The binder covers a stretch of β-sheet and its neighboring loops on the target, a DUF6795 domain-containing protein. The strands offer valine, isoleucine, threonine and aromatic side chains, with acidic and basic groups among and around them. The binder is a 90-residue minibinder that meets this surface mainly through its second strand, its first helix and the loop between them.

Target sequence: MGLFTSLVLFSPVSGVVLKDGAPVEEAEIRQELRLFDEKLPVQRALSDSSGRFHFAIVERRAGLSRIVPHEPVITQTIIITYAGKEYEAWIHTKNSYELNSELDGHPLRLQCELSREPDFEGKHYGICKAV

Starting binder: MTERLLNPNELLYSFTLDAAHLRERGREHLANQLEGLARRHTQKWLAYYRPGLAAGDVERTSEPHPDGTMTVSYRVAFGPATPEDEAAAR

Co-folded model of the target and the binder:
């Protein structure tokens, strides 16, 4: 019997929401993704008293032996909402099913400063920086 | 993503994006990443089906939808390889 192959669609995320360096409690964080055109269920979290939030790994097990010949197209978006304003936290398209491929093998540990203008950092865009 | 041969010299790719909550720069970032994918796929497709041709100009169009999604399409033209294309293939 063959082994299952884990297809990582969104690696685990550990993040902190800050405003002018101070933790922000009860910010709403929304995690969205598509595998090709298939939309996955939206996940939501609230930042805690230390401004921290997390999302578990989103993965799909492949029990079939057939492998799609094209690179995956996985579009990933994290939006933070606080005090009625939306912030572009993480905007990225990845083309790999490998764990932590978003940051070339590094865990997704994100520091999201609400006062920062969104910008590019390597291959991702938004207000969050990898730490 | 759907892909098809539009005519003897162009491939078309279409993607659905969740763009309603993104500003222009965020949408542009996603669109640029997808353009790169369309070019890479076209280069592989040409290597197999049309040896000697290379991917050229890409025309991007987008269509927003009432549900907040957007369809982004890429028409990738292809034609005879340039010297730059041949050097890169080395």
């Amino acid at each position: 019997m063959g082994l299952f192959t884990s297809l990582v669609l969104f690696s685990p995320v550990s993040g902190v929401v800050l405003k002018d360096g101070a933790p922000v409690e009860e910010a709403e964080i929304r995690q969205e993704l598509r595998l090709f055109d298939e939309k996955l269920p939206v996940q939501r979290a609230l930042s805690d008293s230390s401004g921290r939030f997390h999302f578990a790994i989103v993965e799909r097990r492949a029990g079939l032996s057939r492998i799609v010949p094209h690179e995956p197209v996985i579009t990933q978006t994290i939006i933070i909402t606080y005090a009625g304003k939306e912030y572009e936290a993480w905007i990225h398209t990845k083309n790999s099913y490998e764990l932590n491929s978003e940051l070339d093998g590094h865990p997704l540990r994100l520091q999201c400063e609400l006062s920062r203008e969104p910008d590019f950092e390597g291959k991702h865009y938004g207000i969050c920086k990898a730490v | 993503m759907t892909e098809r041969l539009l005519n003897p010299n162009e491939l078309l790719y279409s993607f659905t994006l969740d763009a309603a909550h993104l500003r222009e720069r965020g949408r542009e970032h996603l669109a640029n990443q997808l353009e790169g994918l369309a070019r890479r796929h076209t280069q592989k497709w040409l290597a197999y089906y049309r040896p000697g041709l290379a991917a050229g100009d890409v025309e991007r169009t987008s269509e927003p939808h009432p549900d907040g999604t957007m369809t982004v399409s890429y028409r990738v033209a292809f034609g005879p390889a340039t010297p730059e294309d041949e050097a890169a293939a080395r």

Nothing here is measured: structures and outcomes alike come from a prediction model. Each trial changes the reference, meaning the best design so far, and is ranked against it.

Trial 1 is Gly26Met, in the binder's first helix, where glycine only grazes the target's Glu88, Ile91 and Tyr125. Per the model, the change probably impairs recognition severely. The variant has no reliable placement on the target, so we can only infer a cause: there may be no room for a long side chain.

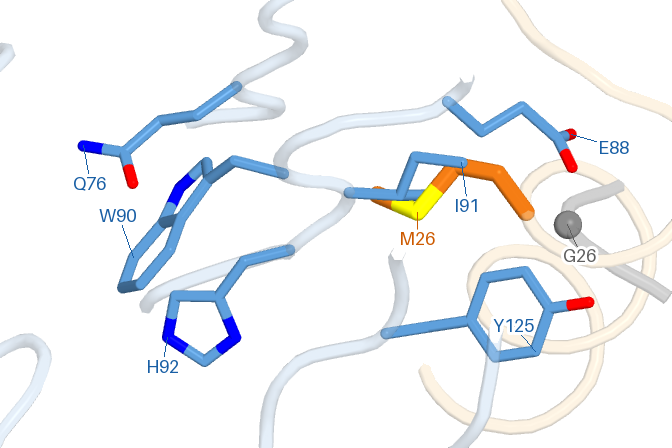
Gly26Met overlaid on the reference pose, with the old residue gray, the new one orange and target residues, including Glu88, Ile91 and Tyr125, blue. In every panel, a dashed line is a polar contact in that particular model; the text counts only contacts that most of the models share.

Trial 2 changes the binder by Leu30Asp, replacing a helix leucine that rests on the target's Ile91. What follows for predicted binding is a large impairment. The pose becomes uncertain. Aspartate presumably gives up the hydrophobic contact and puts a charge where water cannot easily reach it.

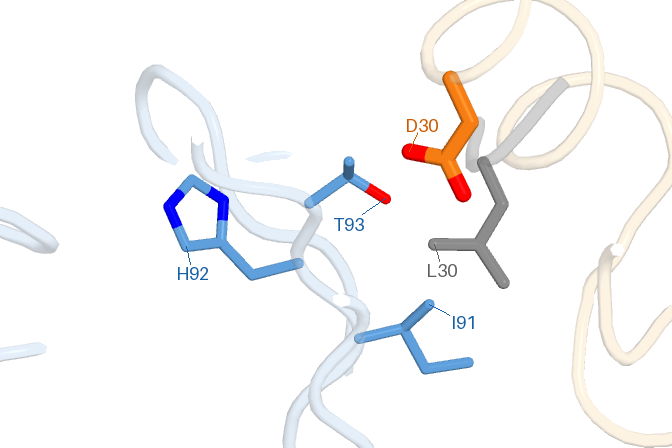
Leu30Asp with target residues Ile91, His92 and Thr93.

Trial 3 is Asp18Glu+His41Leu. Asp18, on the binder's second strand, forms salt bridges with the target's Arg34 and Lys39, while His41, on the helix, lies against the target's His70. The predicted consequence for complex formation is a large loss. No dependable pose emerges. Either the longer acid or the missing imidazole could be responsible, and this trial cannot separate them.

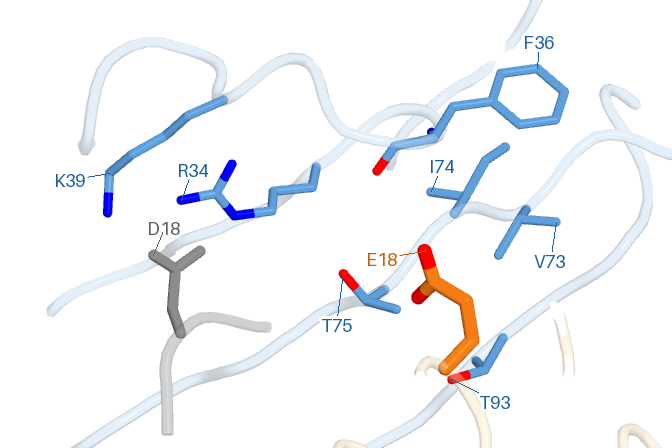
Asp18Glu overlaid on the reference pose, with target residues including Arg34, Phe36 and Lys39.

Trial 4 is Arg23Asn. This loop arginine leans on the target's Glu88 and hydrogen-bonds to it through the binder's backbone. For this variant, predicted binding deteriorates. The model cannot settle on a complex. Since asparagine has the same backbone, the cause may be lost side-chain contact or an altered loop shape.

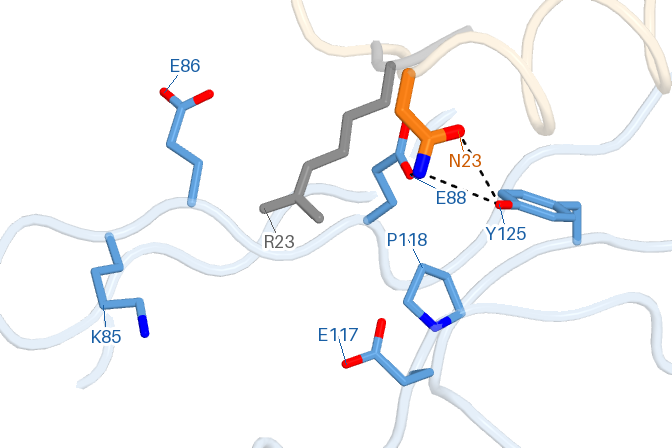
Arg23Asn with target residues including Glu86, Glu88 and Tyr125.

Trial 5 is Gln33Tyr. The helix glutamine hydrogen-bonds to the target's Thr93 side chain and to the backbone of Thr93 and Lys123. In short, much worse binding is expected. The placement is unreliable, and a rigid phenol probably cannot reproduce the donor and acceptor geometry of an amide.

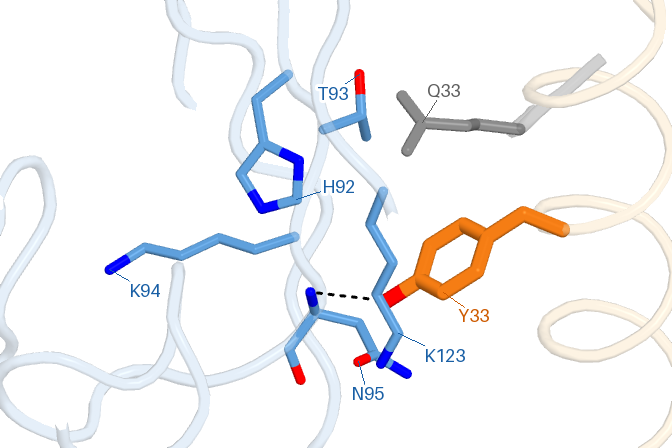
Gln33Tyr with target residues including His92, Thr93 and Lys123.

Trial 6, Gln33Glu, replaces that same hydrogen-bonding glutamine with an acid of nearly identical shape. Per the model, recognition probably suffers greatly. No trustworthy complex results. Shape alone seems insufficient: a carboxylate accepts hydrogen bonds but cannot donate one to a backbone carbonyl.

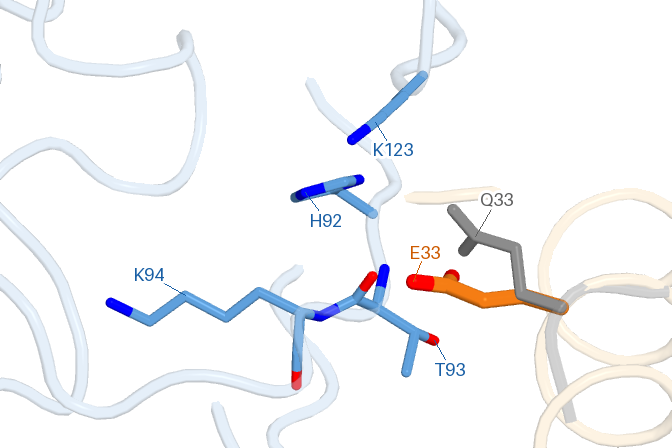
Gln33Glu overlaid on the reference pose, with target residues including Thr93 and Lys123.

Trial 7 changes the binder by His21Met, at a loop position touching the target's Ile79. What follows is a large drop in predicted binding. The pose is unresolved, and the old contact does not explain the result, since methionine ordinarily sits well against isoleucine.

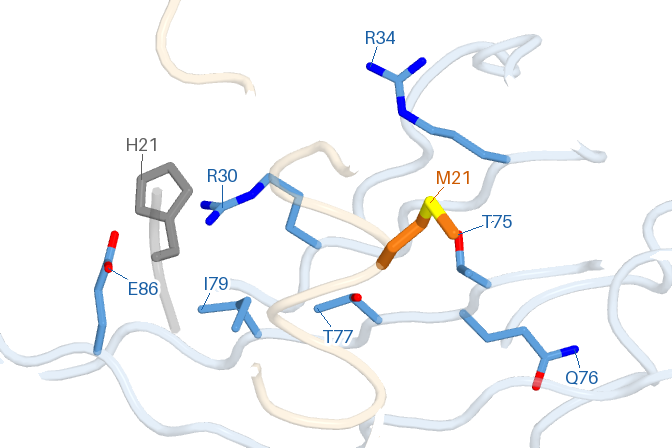
His21Met overlaid on the reference pose, with target residues including Arg30, Ile79 and Glu86.

Trial 8 is Leu37Phe, where the helix leucine fits against the target's Glu71 and Val73. The computed consequence for complex formation is a loss. New contacts cannot be assigned with confidence. Both residues are hydrophobic, so the ring's size or flatness is the likelier problem.

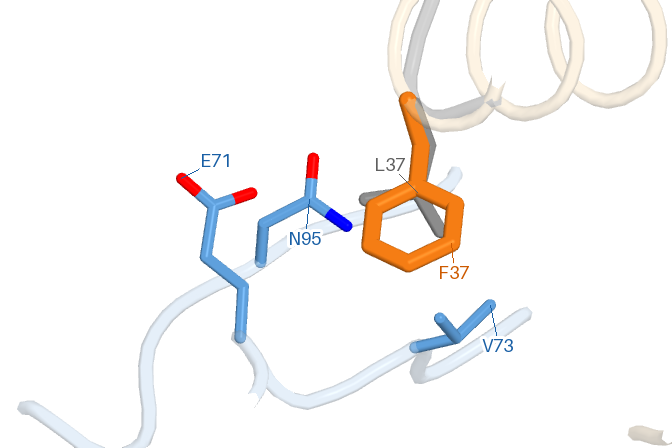
Leu37Phe overlaid on the reference pose, with target residues Glu71, Val73 and Asn95.

Trial 9, Gly26Ile, returns to the glycine beside the target's Glu88, Ile91 and Tyr125. For this variant, modelled binding deteriorates sharply. The binder finds no well-defined position. Isoleucine and methionine together suggest that the helix approaches too closely here to admit bulk.

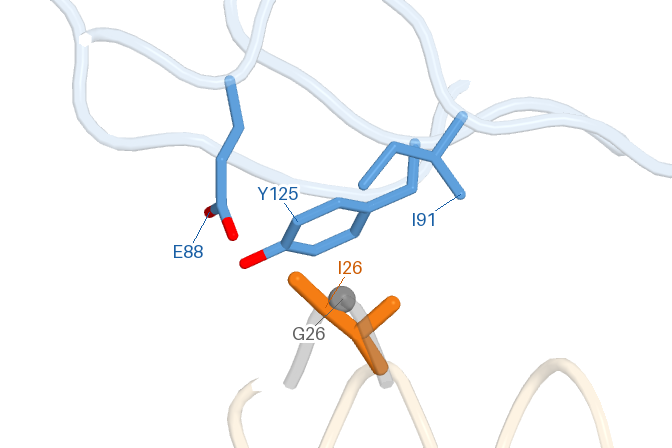
Gly26Ile with target residues Glu88, Ile91 and Tyr125.

Trial 10 is Asp18Gly, at the strand aspartate that pairs with the target's Arg34 and Lys39 but also lies near its like-charged Glu32. The short version is worse predicted binding. With the pose uncertain, a reasonable inference is that losing the salt bridges outweighs any relief from repulsion. Glycine may also loosen the strand.

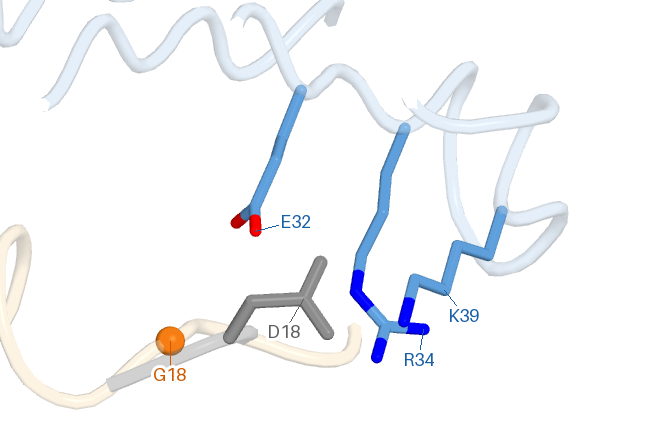
Asp18Gly with target residues Glu32, Arg34 and Lys39.

Trial 11 is Gln33Ile, again at the glutamine bonded to the target's Thr93 and Lys123. According to the model, recognition is probably much impaired. No convincing pose appears. Aromatic, acidic and aliphatic replacements all fare badly, which points to a need for the amide itself.

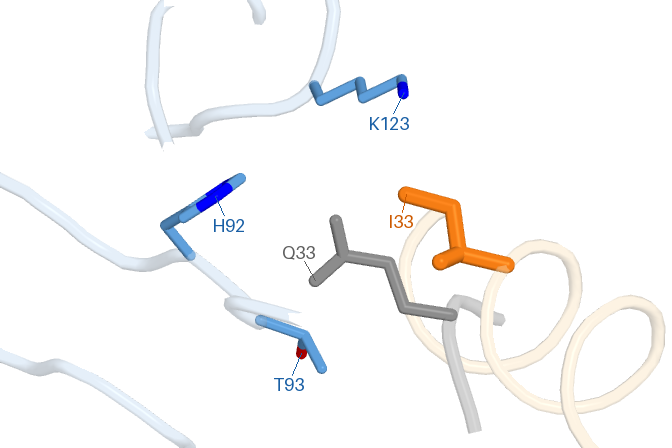
Gln33Ile with target residues His92, Thr93 and Lys123.

Trial 12 changes the reference, still the starting design, by Leu17Phe+Lys44Arg. Leu17 on the strand only brushes the target's Arg34 and Thr75, and Lys44 on the helix scarcely reaches its Glu71. What follows for predicted binding is enhancement, and both changes carry forward. Phe17 rests on Thr75, and Arg44 forms a salt bridge with Glu71. Nearby, the binder's His21 gains contact with target Arg30, while its Thr16 leaves target Arg34. Firming up marginal contacts plausibly helps, though neither change can take the credit alone.

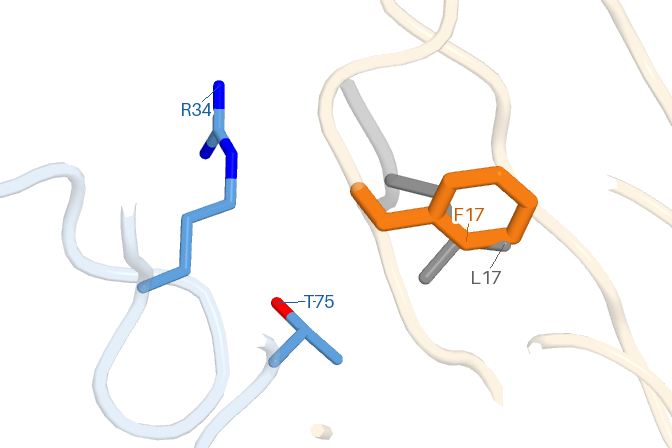
Leu17Phe with target residues Arg34 and Thr75.

Trial 13 is Leu34Gln+Arg40Lys, both on the helix. Leu34 lightly touches the target's Val73 and Thr93, while Arg40 makes a salt bridge to its Glu71 and a hydrogen bond to its Asn95. The predicted consequence for the complex is a large loss. The pose is too doubtful to interpret. Glutamine may be too polar beside Val73, or lysine may not replace arginine's branched bonding group; the effects are not separable.

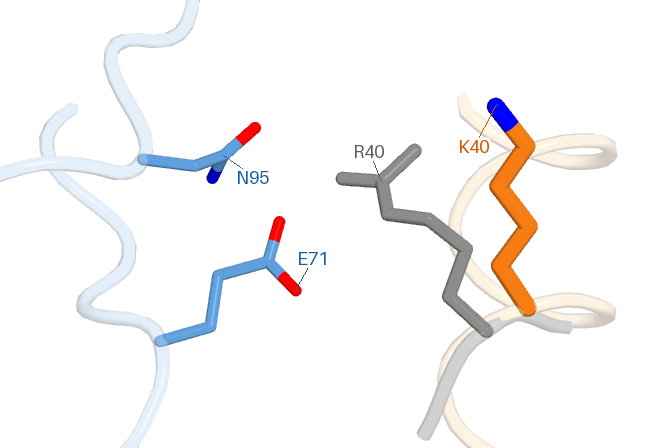
Arg40Lys overlaid on the reference pose, with target residues Glu71 and Asn95.

Trial 14 is Arg23Ser, at the loop residue that lies against the target's Glu88 and offers it a backbone hydrogen bond. For this variant, predicted binding improves, and it becomes the reference. Serine keeps the backbone bond and adds a side-chain bond to Glu88, although the binder's Arg40 loses its bond to target Asn95. Given the result with asparagine, the benefit probably lies in the placement of this short hydroxyl rather than in polarity generally.

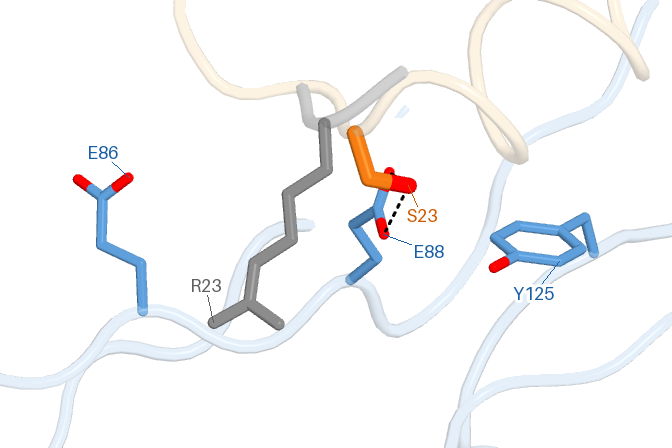
Arg23Ser with target residues Glu86, Glu88 and Tyr125.

Trial 15 is Leu34Tyr, at the helix leucine that just reaches the target's Val73 and Thr93. In brief, better binding is expected, and the change joins the reference. The ring lies against both residues, and its hydroxyl hydrogen-bonds to target Thr75. Among other adjustments, the binder's Met1 gains contact with Val73 and its Phe17 loses contact with Thr75. Tyrosine seems to suit this mixed patch by filling space while supplying a polar partner.

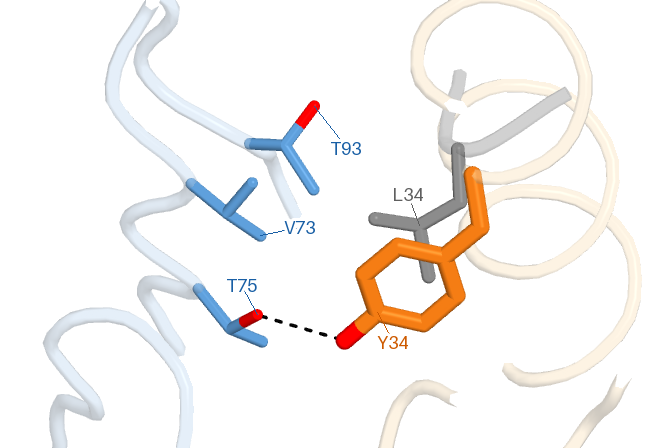
Leu34Tyr with target residues Val73, Thr75 and Thr93.

Trial 16 is Asp18Leu, at the aspartate still bridging the target's Arg34 and Lys39. Per the model, recognition is probably badly impaired. The binder cannot be placed reliably. Like glycine, leucine offers no charge to these basic residues, which supports the inference that the salt bridges matter.

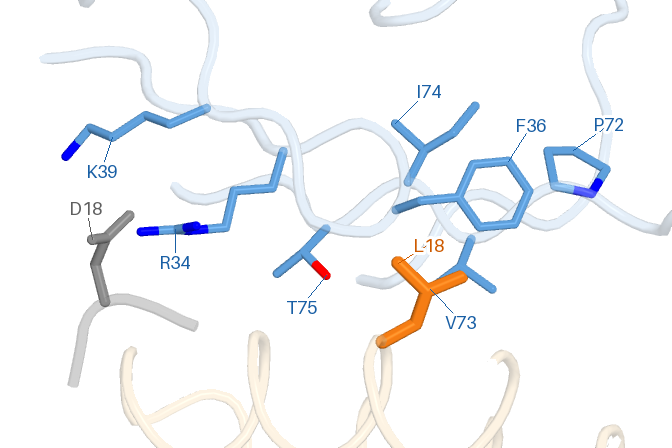
Asp18Leu overlaid on the reference pose, with target residues including Arg34, Phe36 and Lys39.

Trial 17 changes the binder by Ser23Tyr, where serine holds the target's Glu88 through both backbone and hydroxyl. What follows for computed binding is severe impairment. Tyrosine makes no lasting contact, and the binder shifts: its Met1 and Glu3 meet target His70, while Met1 and Phe15 leave target Val73. A hydroxyl at the end of a large ring apparently cannot stand in for one near the backbone.

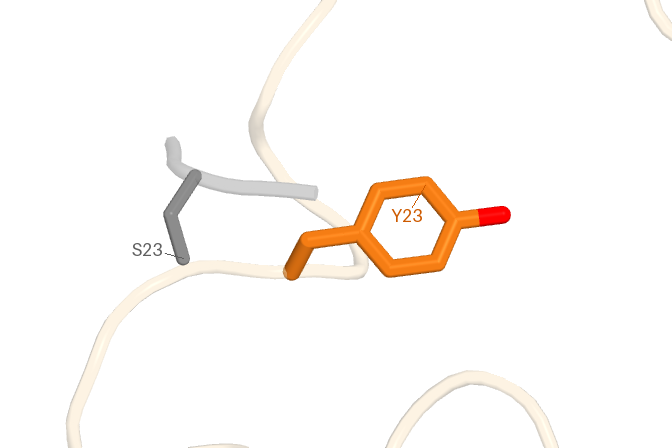
Ser23Tyr with the two binders overlaid and no target residue near enough to draw.

Trial 18 is His21Asp. In the current reference, this loop histidine touches the target's Ile79 and Glu86 and hydrogen-bonds to the latter. The predicted consequence for complex formation is essentially no difference, so the reference stays. Aspartate keeps the Ile79 contact and forms a salt bridge with target Arg30, but sits near the target's acidic Glu32 and Glu86. Attraction and repulsion may roughly cancel.

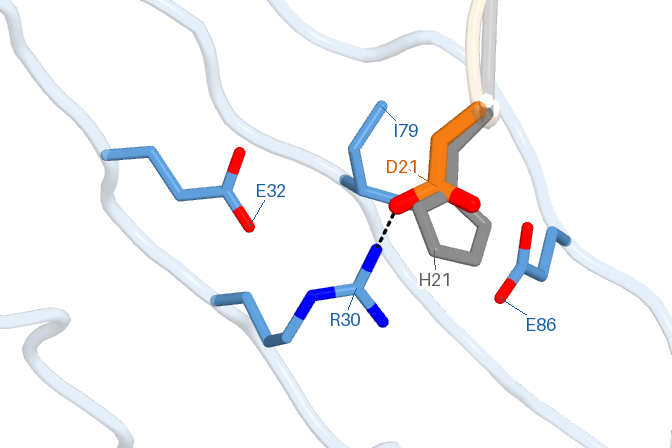
His21Asp with target residues Arg30, Glu32, Ile79 and Glu86.

Trial 19 is Tyr34Arg, replacing the helix tyrosine that covers the target's Val73 and Thr93 and bonds to its Thr75. For this variant, predicted binding deteriorates. The arginine hydrogen-bonds to both threonines but lacks the ring's close packing, and the binder's Met1 loses its contacts with target Asp37 and Val73. Hydrogen bonds alone probably do not make up for the aromatic surface.

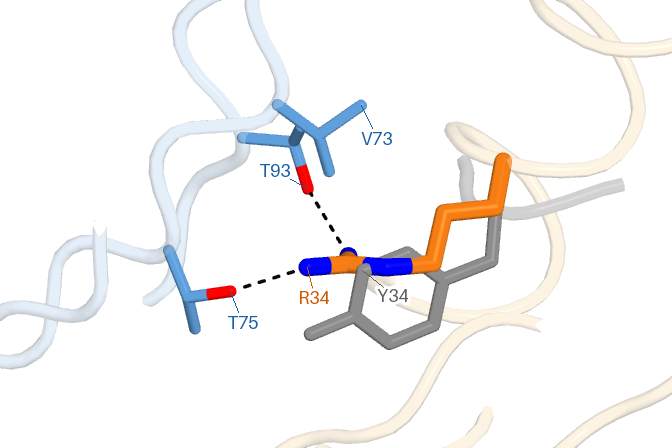
Tyr34Arg with target residues Val73, Thr75 and Thr93.

The best design of the series is the one from trial 15, carrying Leu17Phe+Arg23Ser+Leu34Tyr+Lys44Arg. It ranks far above the start in predicted binding, and its interface is modelled with confidence.

Final binder: MTERLLNPNELLYSFTFDAAHLSERGREHLANQYEGLARRHTQRWLAYYRPGLAAGDVERTSEPHPDGTMTVSYRVAFGPATPEDEAAAR

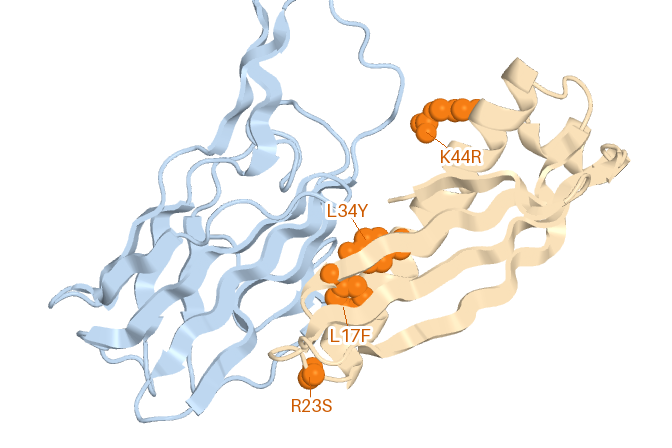
The whole final complex, with the target pale blue, the binder pale orange and the side chains that differ from the start as orange spheres.

What does this target want from a binder? The predictions favor a helix that lies close to the sheet, with glycine at binder position 26, leucine at 30 against target Ile91, and leucine at 37 against target Val73. They favor glutamine at 33 for its bonds to the target's Thr93 and the backbone of Lys123, and tyrosine at 34 for combining packing with a bond to target Thr75. Arginines at 40 and 44 pair with target Glu71, although neither is tested alone. The binder's Arg25 and His29 engage the region around target Tyr125 but are never varied.

Outside the helix, the predictions favor aspartate at binder position 18, facing the target's Arg34 and Lys39, and serine at 23, facing its Glu88. Position 21 accepts histidine or aspartate but not methionine, which hints at a preference for a polar group. They disfavor bulk at 26, an acid at 30, loss of the amide at 33, arginine at 34, phenylalanine at 37, loss of the charge at 18, and asparagine or tyrosine at 23.